Shaping a minibinder against a Bacteroides acyl carrier protein

The starting design is a 94-residue helical minibinder that lays its second and third helices against the target, an acyl carrier protein from Bacteroides. All structures and binding outcomes here are computed predictions, not measurements.

Target sequence: MKEEKLLKLFGEIFTEVPTNEIVLDAEFKEWEQYSSLTMMILIDKISTEFDVKLKILPLVKAETIGDILELIKG

Starting design: SLEEAIEMLRELLRRVREEKRRVPPRNRHYLEILERLLAMFLEEVEELAEEIEEEEEEEEEEEEEEEVAEVLVQVFFWEAAYKDIIAYIEAANN

Predicted structure:
Amino acid sequence: MKEEKLLKLFGEIFTEVPTNEIVLDAEFKEWEQYSSLTMMILIDKISTEFDVKLKILPLVKAETIGDILELIKG
Amino acid sequence: SLEEAIEMLRELLRRVREEKRRVPPRNRHYLEILERLLAMFLEEVEELAEEIEEEEEEEEEEEEEEEVAEVLVQVFFWEAAYKDIIAYIEAANN
């Protein structure tokens, strides 16, 4: 469902992060791969994969993967 | 100010579109993503600017200043993304 799909997207983008660390509580901004480029790709994929119109400011303020999941659920 | 952020976003969007036309199609993918996100963000900031003009002046001034600061930080973040994309394209062509 949406949770599994979102976690899969994070794993596809943050390829150097172990799968067991890709969980809802993950603070992905602390990961070494976190950058303007990976965040750009993430936002774009969320918009297309979930077919949702999300505002960018709430998205970039999210601290965990779970925060993003809640924005997707609306 | 949000007006300054809007002008910075418009200029960055212009630069992205120009660079997109300059590079071969095989190098356009990340520039196309950035173009879409900048357009979305610019619209969002323009809407925010309209909302602020409609609000009462004094009691919300500190919250508005923090919102403006967050917008400006995000503008610099997108400028960094642009630089990273250019560096990526340069590395891929070597």

Along binder helix 2, Tyr30, Ile33, Leu34 and Leu37 gather around the target's Met40, while Arg36 pairs with the target's Asp44. Further along, binder Met40, Phe41 and Glu44 meet the target around Ile56. Helix 3 stretches from the target's Lys61 to its Ser36. Each round makes substitutions in the working design, the best binder so far.

Round 1 makes F41S and A81L. Binder Phe41 rests on target Ile56 and Leu57, and Ala81 hydrogen-bonds through its backbone to target Ser36. The mutant is predicted to be affinity-reducing and is dropped. Ser41 only grazes its partners, Leu81 reaches target Met40, and binder Trp78 loses target Met40 and Ile43. Lost hydrophobic cover and crowding may both contribute.

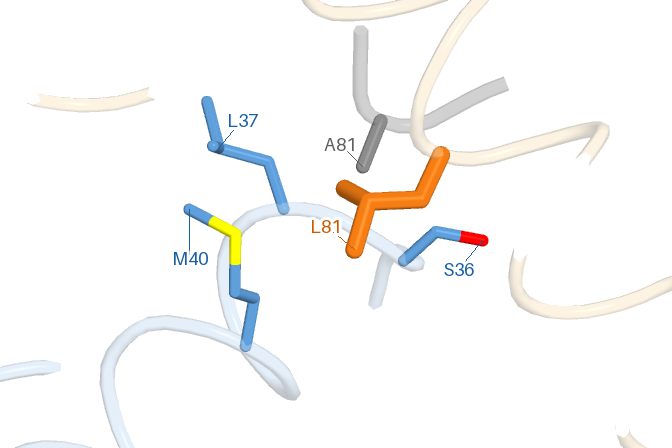
A81L beside target Ser36, Leu37 and Met40, with the old side chain gray, the new one orange and target residues blue. In every panel, a dashed line is a polar contact in that particular model; the discussion ignores those that don't recur across predictions.

Round 2 combines R36Y, E44F, F77V and A81L. Arg36 pairs with target Asp44, Glu44 hydrogen-bonds to the backbone of target Ile56 and Leu57, and Phe77 and Ala81 lie against target Ser36. This variant is probably a far weaker binder and is discarded. It cannot be placed reliably on the target, so no contacts explain the loss.

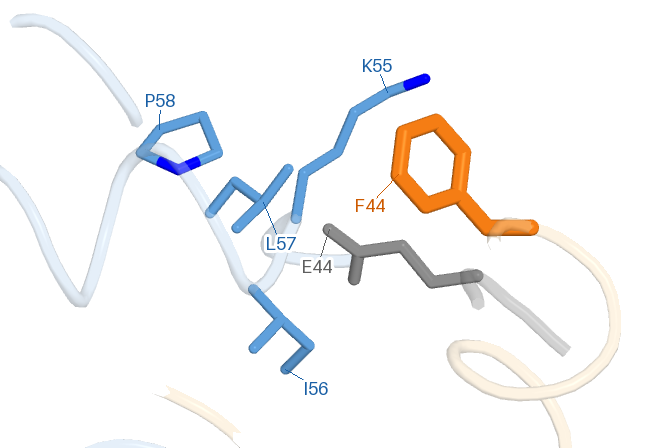
E44F with target Lys55, Ile56, Leu57 and Pro58.

Round 3 tries Y30W and W78L. Tyr30 covers target Leu37, Met40 and Ile41, and Trp78 touches target Met40 and Ile43. Once these are made, the binder is expected to grip more loosely, so neither is kept. Trp30 retains the same partners, but Leu78 finds no stable contact, suggesting that leucine is too short here.

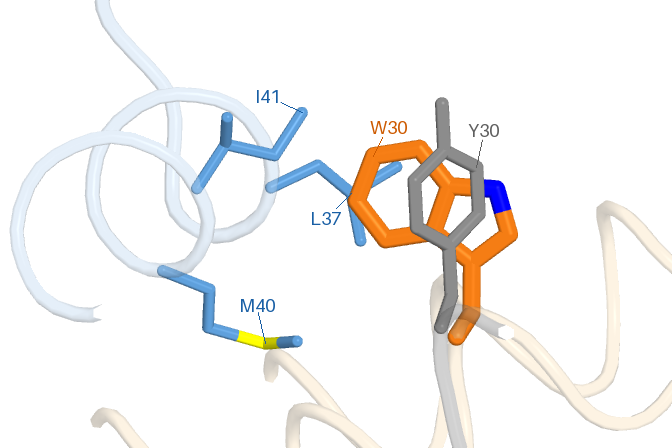
Y30W against target Leu37, Met40 and Ile41.

Round 4 introduces E44R and A81H, replacing the glutamate that holds the target's Ile56 and Leu57 backbone and the alanine against its Ser36. The modelled interaction is far weaker, and the working design stands. No dependable pose emerges. Arginine would suit exposed backbone NH groups poorly, and histidine may be too bulky, but both ideas are conjecture.

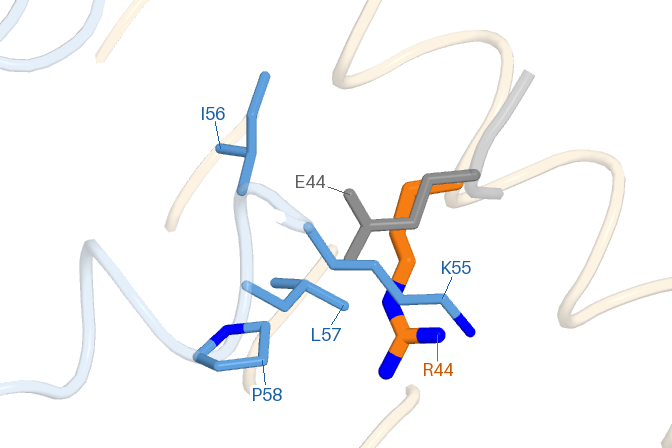
E44R laid onto the earlier design's pose, near target Lys55, Ile56 and Leu57.

Round 5 makes F41L and F77S. Phe41 contacts target Ile56 and Leu57, while Phe77 covers target Ser35, Ser36 and Met39. The prediction is roughly affinity-neutral, and the pair is not adopted. Leu41 keeps its partners, and Ser77 hydrogen-bonds to target Ser36. That may offset the lost ring and the contacts given up by binder Trp78 and Asp84.

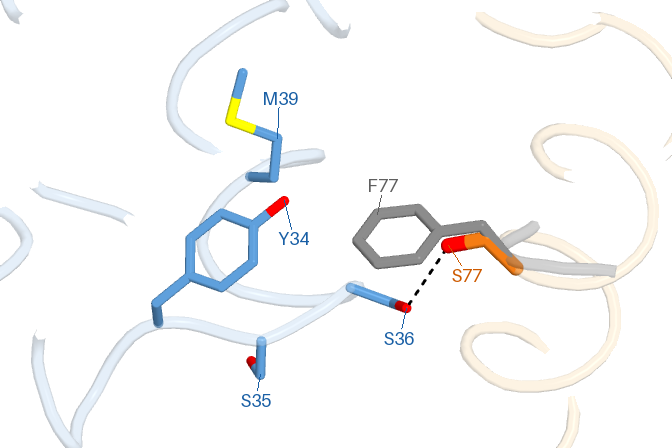
F77S among target Tyr34, Ser35, Ser36 and Met39.

Round 6 pairs R36Y with W78L. Arg36 forms a salt bridge with target Asp44, and Trp78 leans on target Met40 and Ile43. Carrying both, the binder is probably far weaker, and it is set aside. Tyr36 merely brushes target Lys53, and Leu78 again lacks a lasting contact. Losing a charge pair and aromatic packing together is the likely cost.

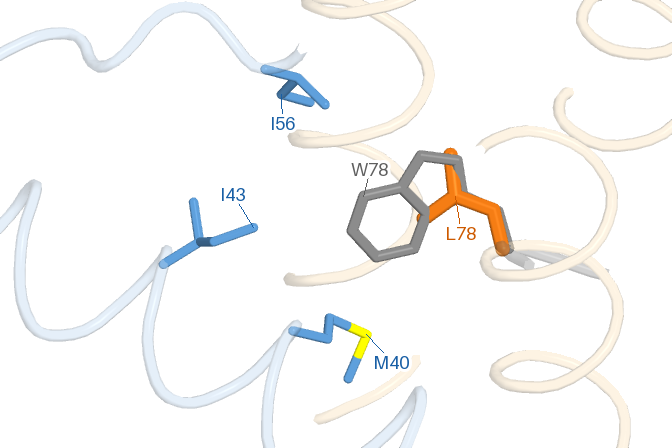
W78L near target Met40, Ile43 and Ile56.

Round 7 tries I33R and E70R. Ile33 sits on target Met40 and Asp44, and Glu70 pairs with target Lys61. The predicted grip is looser, so the working design stays. Arg33 gains a salt bridge to target Asp44 but leaves the methionine, while Arg70 hardly engages. Although binder Glu67 takes over the lysine, like charges and poorer hydrophobic cover plausibly outweigh the gains.

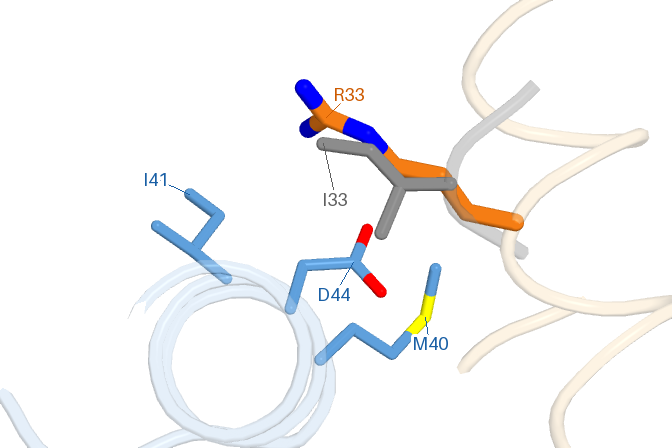
I33R beside target Met40, Ile41 and Asp44.

Round 8 combines E44W, E70R, Q74Y and D84M. The old residues meet, respectively, the target's Lys55 to Leu57 stretch, Lys61, Val60 and Ser36. The computed interaction is far weaker, and nothing is retained. The complex is too uncertain to read, though removing several polar anchors at once could be responsible.

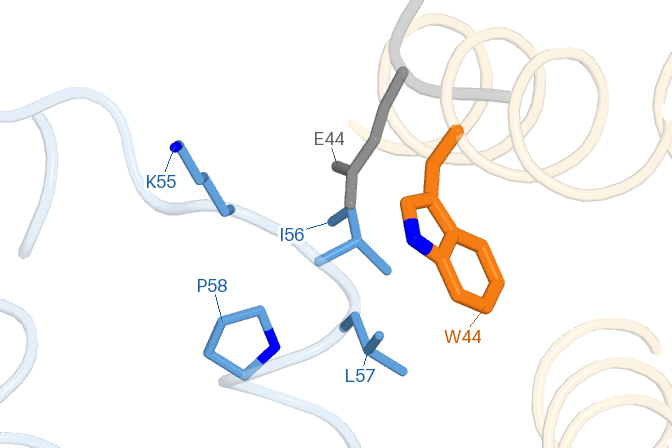
E44W with target Lys55, Ile56, Leu57 and Pro58.

Round 9 makes M40Q and D84R. Binder Met40 touches target Ile56, and Asp84 hydrogen-bonds to target Ser36. The mutant is predicted to be affinity-enhancing and becomes the working design. Gln40 still touches target Ile56, adds Lys53 and hydrogen-bonds to the backbone of Leu54, while binder Arg84 bonds to target Ser35. An amide can satisfy exposed loop backbone as methionine cannot, although either substitution could supply the gain.

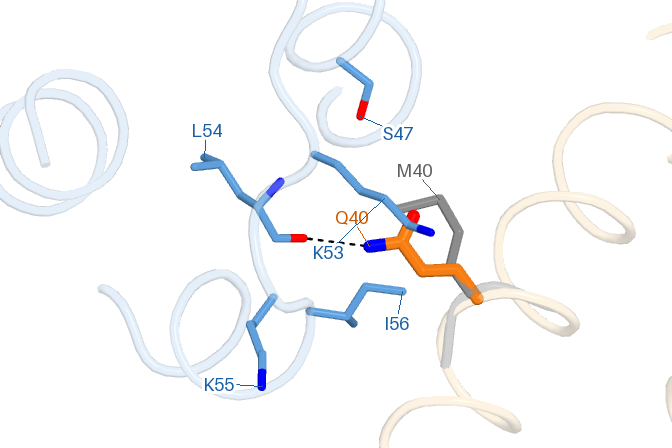
M40Q alongside target Lys53, Leu54, Lys55 and Ile56.

Round 10 introduces L34E, E44Q, E70H and A81G, at residues that contact target Met40, Ile56, Lys61 and Ser36, respectively. The result is probably a far weaker binder and is dropped. Gln44 and Gly81 keep their backbone hydrogen bonds, but His70 loses the salt bridge and binder Gln40 releases target Leu54. Glu34 also puts a charge against target Met40, which is likely unfavorable.

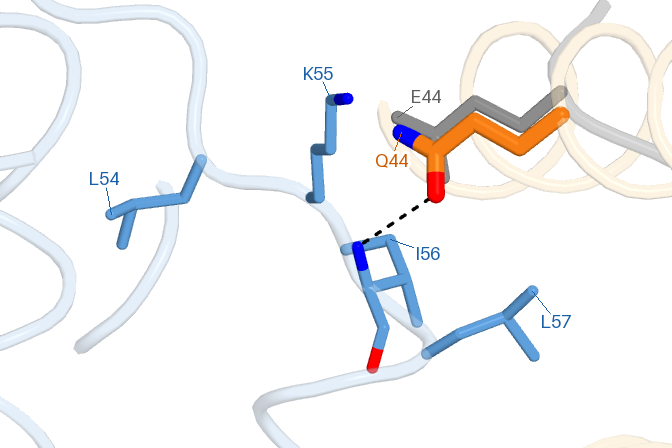
E44Q near target Leu54, Lys55, Ile56 and Leu57.

Round 11 tries Q74V and W78F. Gln74 touches target Val60, and Trp78 now contacts target Met40, Ile43 and Val60. The binder is expected to grip more tightly, and both substitutions carry forward. Val74 meets target Leu57 and Val60, Phe78 meets target Ile56, and neighboring Phe77 gains target Met40 and Val60. A nonpolar valine and a smaller ring seem to fit this hydrophobic patch better.

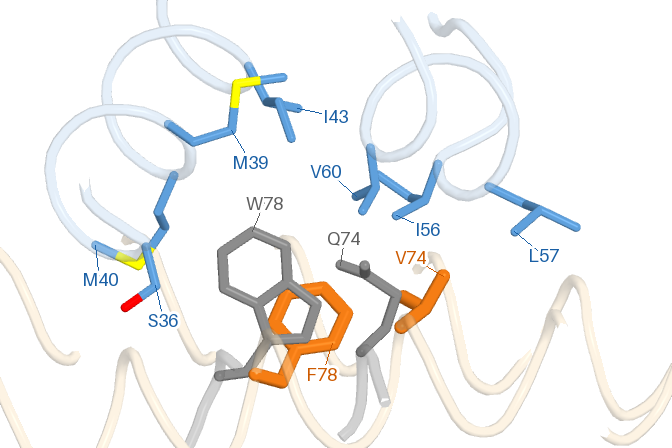
W78F and Q74V with target Met40, Ile43, Ile56, Leu57 and Val60.

Round 12 combines Y30F, Q40N, F77I and I85V. Tyr30 covers target Leu37 and Ile41, Gln40 bonds to target Leu54, Phe77 spans target Ser36, Met39, Met40 and Val60, and Ile85 touches target Leu37 and Met40. The modelled interaction is weaker, and the set is rejected. Each new residue reaches less of the target, and Asn40 misses the backbone bond, so the side chains may collectively be too short.

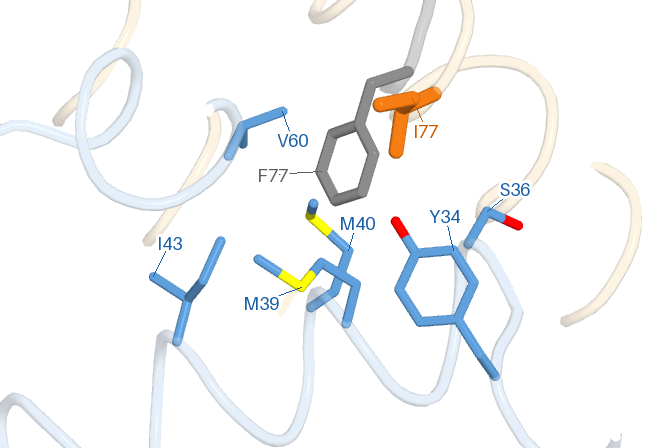
F77I among target Ser36, Met39, Met40 and Val60.

Round 13 makes Y30L, F41Y, V73G and A80D. Tyr30 lies on target Leu37 and Ile41, and Phe41 on target Ile56. Val73 has no regular partner, and Ala80 just skims target Ser36. The mutant is computed to be affinity-enhancing and becomes the working design. Leu30 and Tyr41 keep their predecessors' partners, and Gly73 remains unengaged. Asp80 now hydrogen-bonds to target Ser36, as does binder Arg84. This polar network is a plausible source of the gain, though no substitution is tested alone.

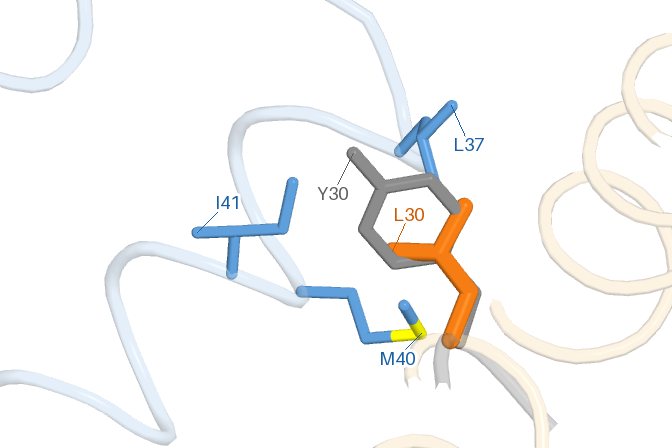
Y30L against target Leu37, Met40 and Ile41.

Round 14 pairs E44Q with D80T. Glu44 bonds to the backbone of target Ile56, and Asp80 to target Ser36. Carrying these, the binder is probably far weaker, so both acids stay. Gln44 bonds to the backbone of target Leu54 and Ile56 but stops packing against the latter. Neither Thr80 nor binder Arg84 bonds to target Ser36. The broken network may explain the drop, and the lost negative charges may also matter.

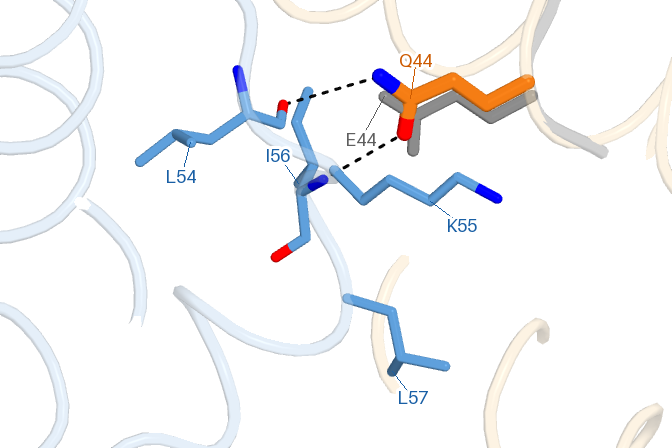
E44Q beside target Leu54, Lys55, Ile56 and Leu57.

Round 15 tries R10E and E70D. Arg10, on helix 1, makes no lasting target contact, while Glu70 touches target Leu57 and pairs with Lys61. The predicted grip is about as tight as before, and the working design is unchanged. Glu10 stays unengaged and Asp70 preserves the glutamate's contacts, suggesting that charge matters more than length at position 70.

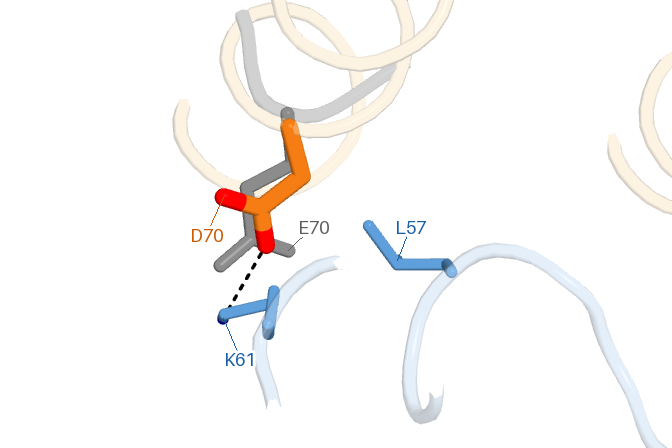
E70D with target Leu57 and Lys61.

Round 16 makes R26H and Q40M. Arg26 lies in a binder loop without a settled target partner, and Gln40 engages target Lys53, Leu54 and Ile56. The computed interaction is weaker, so neither is kept. His26 is also unengaged, while the restored methionine loses the backbone bond and scarcely reaches the target. This supports a role for glutamine in the gain of round 9.

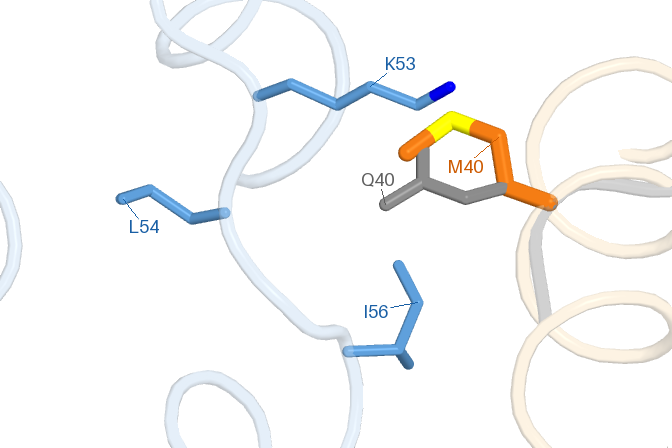
Q40M near target Lys53, Leu54 and Ile56.

Round 17 introduces I33L and D80E. Ile33 rests on target Met40 and Asp44, and Asp80 bonds to target Ser36. The mutant is predicted to be affinity-reducing and is dropped. Leu33 adds target Ile41 and Glu80 keeps the serine bond, but binder Arg84 loses target Ser36 and Leu37, and binder Ile85 loses target Met40. The longer acid may displace its neighbors.

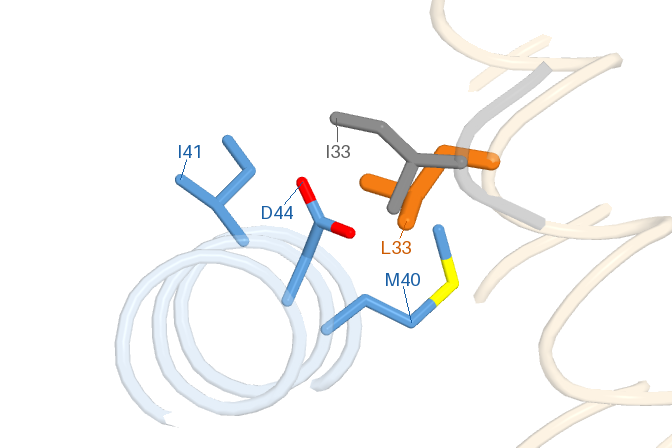
I33L against target Met40, Ile41 and Asp44.

Round 18 tries I33K and V74S. Ile33 contacts target Met40 and Asp44, and Val74 contacts target Leu57. This is probably a far weaker binder, and the working design stands. Lys33 keeps its partners and adds a salt bridge to target Asp44, while Ser74 nearly loses touch with the leucine. The new charge pair apparently cannot repay placing polar groups against hydrophobic surface.

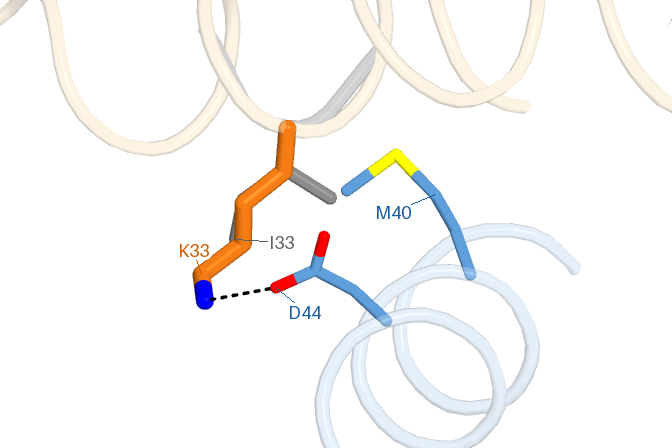
I33K beside target Met40 and Asp44.

The best design overall is the one from round 13, carrying Y30L, M40Q, F41Y, V73G, Q74V, W78F, A80D and D84R. It is predicted to bind far better than the start, with a confidently modelled interface.

Final design: SLEEAIEMLRELLRRVREEKRRVPPRNRHLLEILERLLAQYLEEVEELAEEIEEEEEEEEEEEEEEEVAEVLGVVFFFEDAYKRIIAYIEAANN

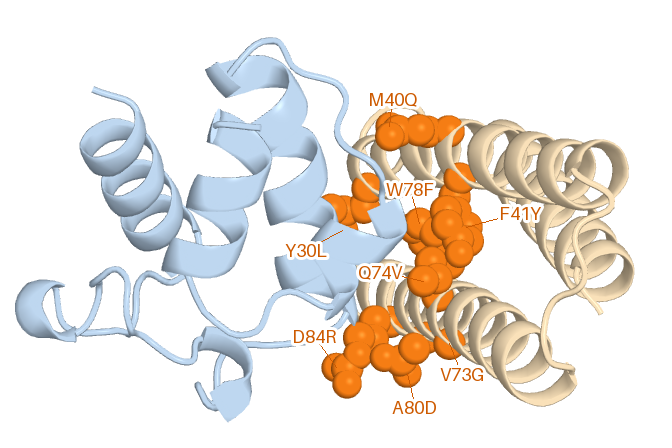
The whole final complex, with the target pale blue, the binder pale orange and side chains that differ from the start as orange spheres.

The predictions favor a hydrophobic center with well-fitted side chains. Binder Leu30, Ile33, Leu34, Leu37 and Ile85 cover the target helix around Met40. Binder Tyr41, Val74 and Phe78 cover target Ile56 and Leu57, and binder Phe77 spans target Ser36, Met39 and Val60, although serine was tolerated at position 77 in one pairing.

Around that center, they favor specific polar partners: Gln40 and Glu44 for the target backbone at Leu54 and Ile56, Arg36 for target Asp44, and either acid at position 70 for target Lys61. Target Ser36 is best served by binder Asp80 and Arg84, with a small alanine at 81.

Because substitutions always came in groups, the warnings are inferences. The predictions argue against replacing Glu44 or Ala81, putting charges at 33 or 34, removing the acid at 70, and using serine at 74 or leucine at 78. Even modest changes to Gln40 or Asp80 deserve caution, since their hydrogen bonding appears to depend on both reach and chemistry.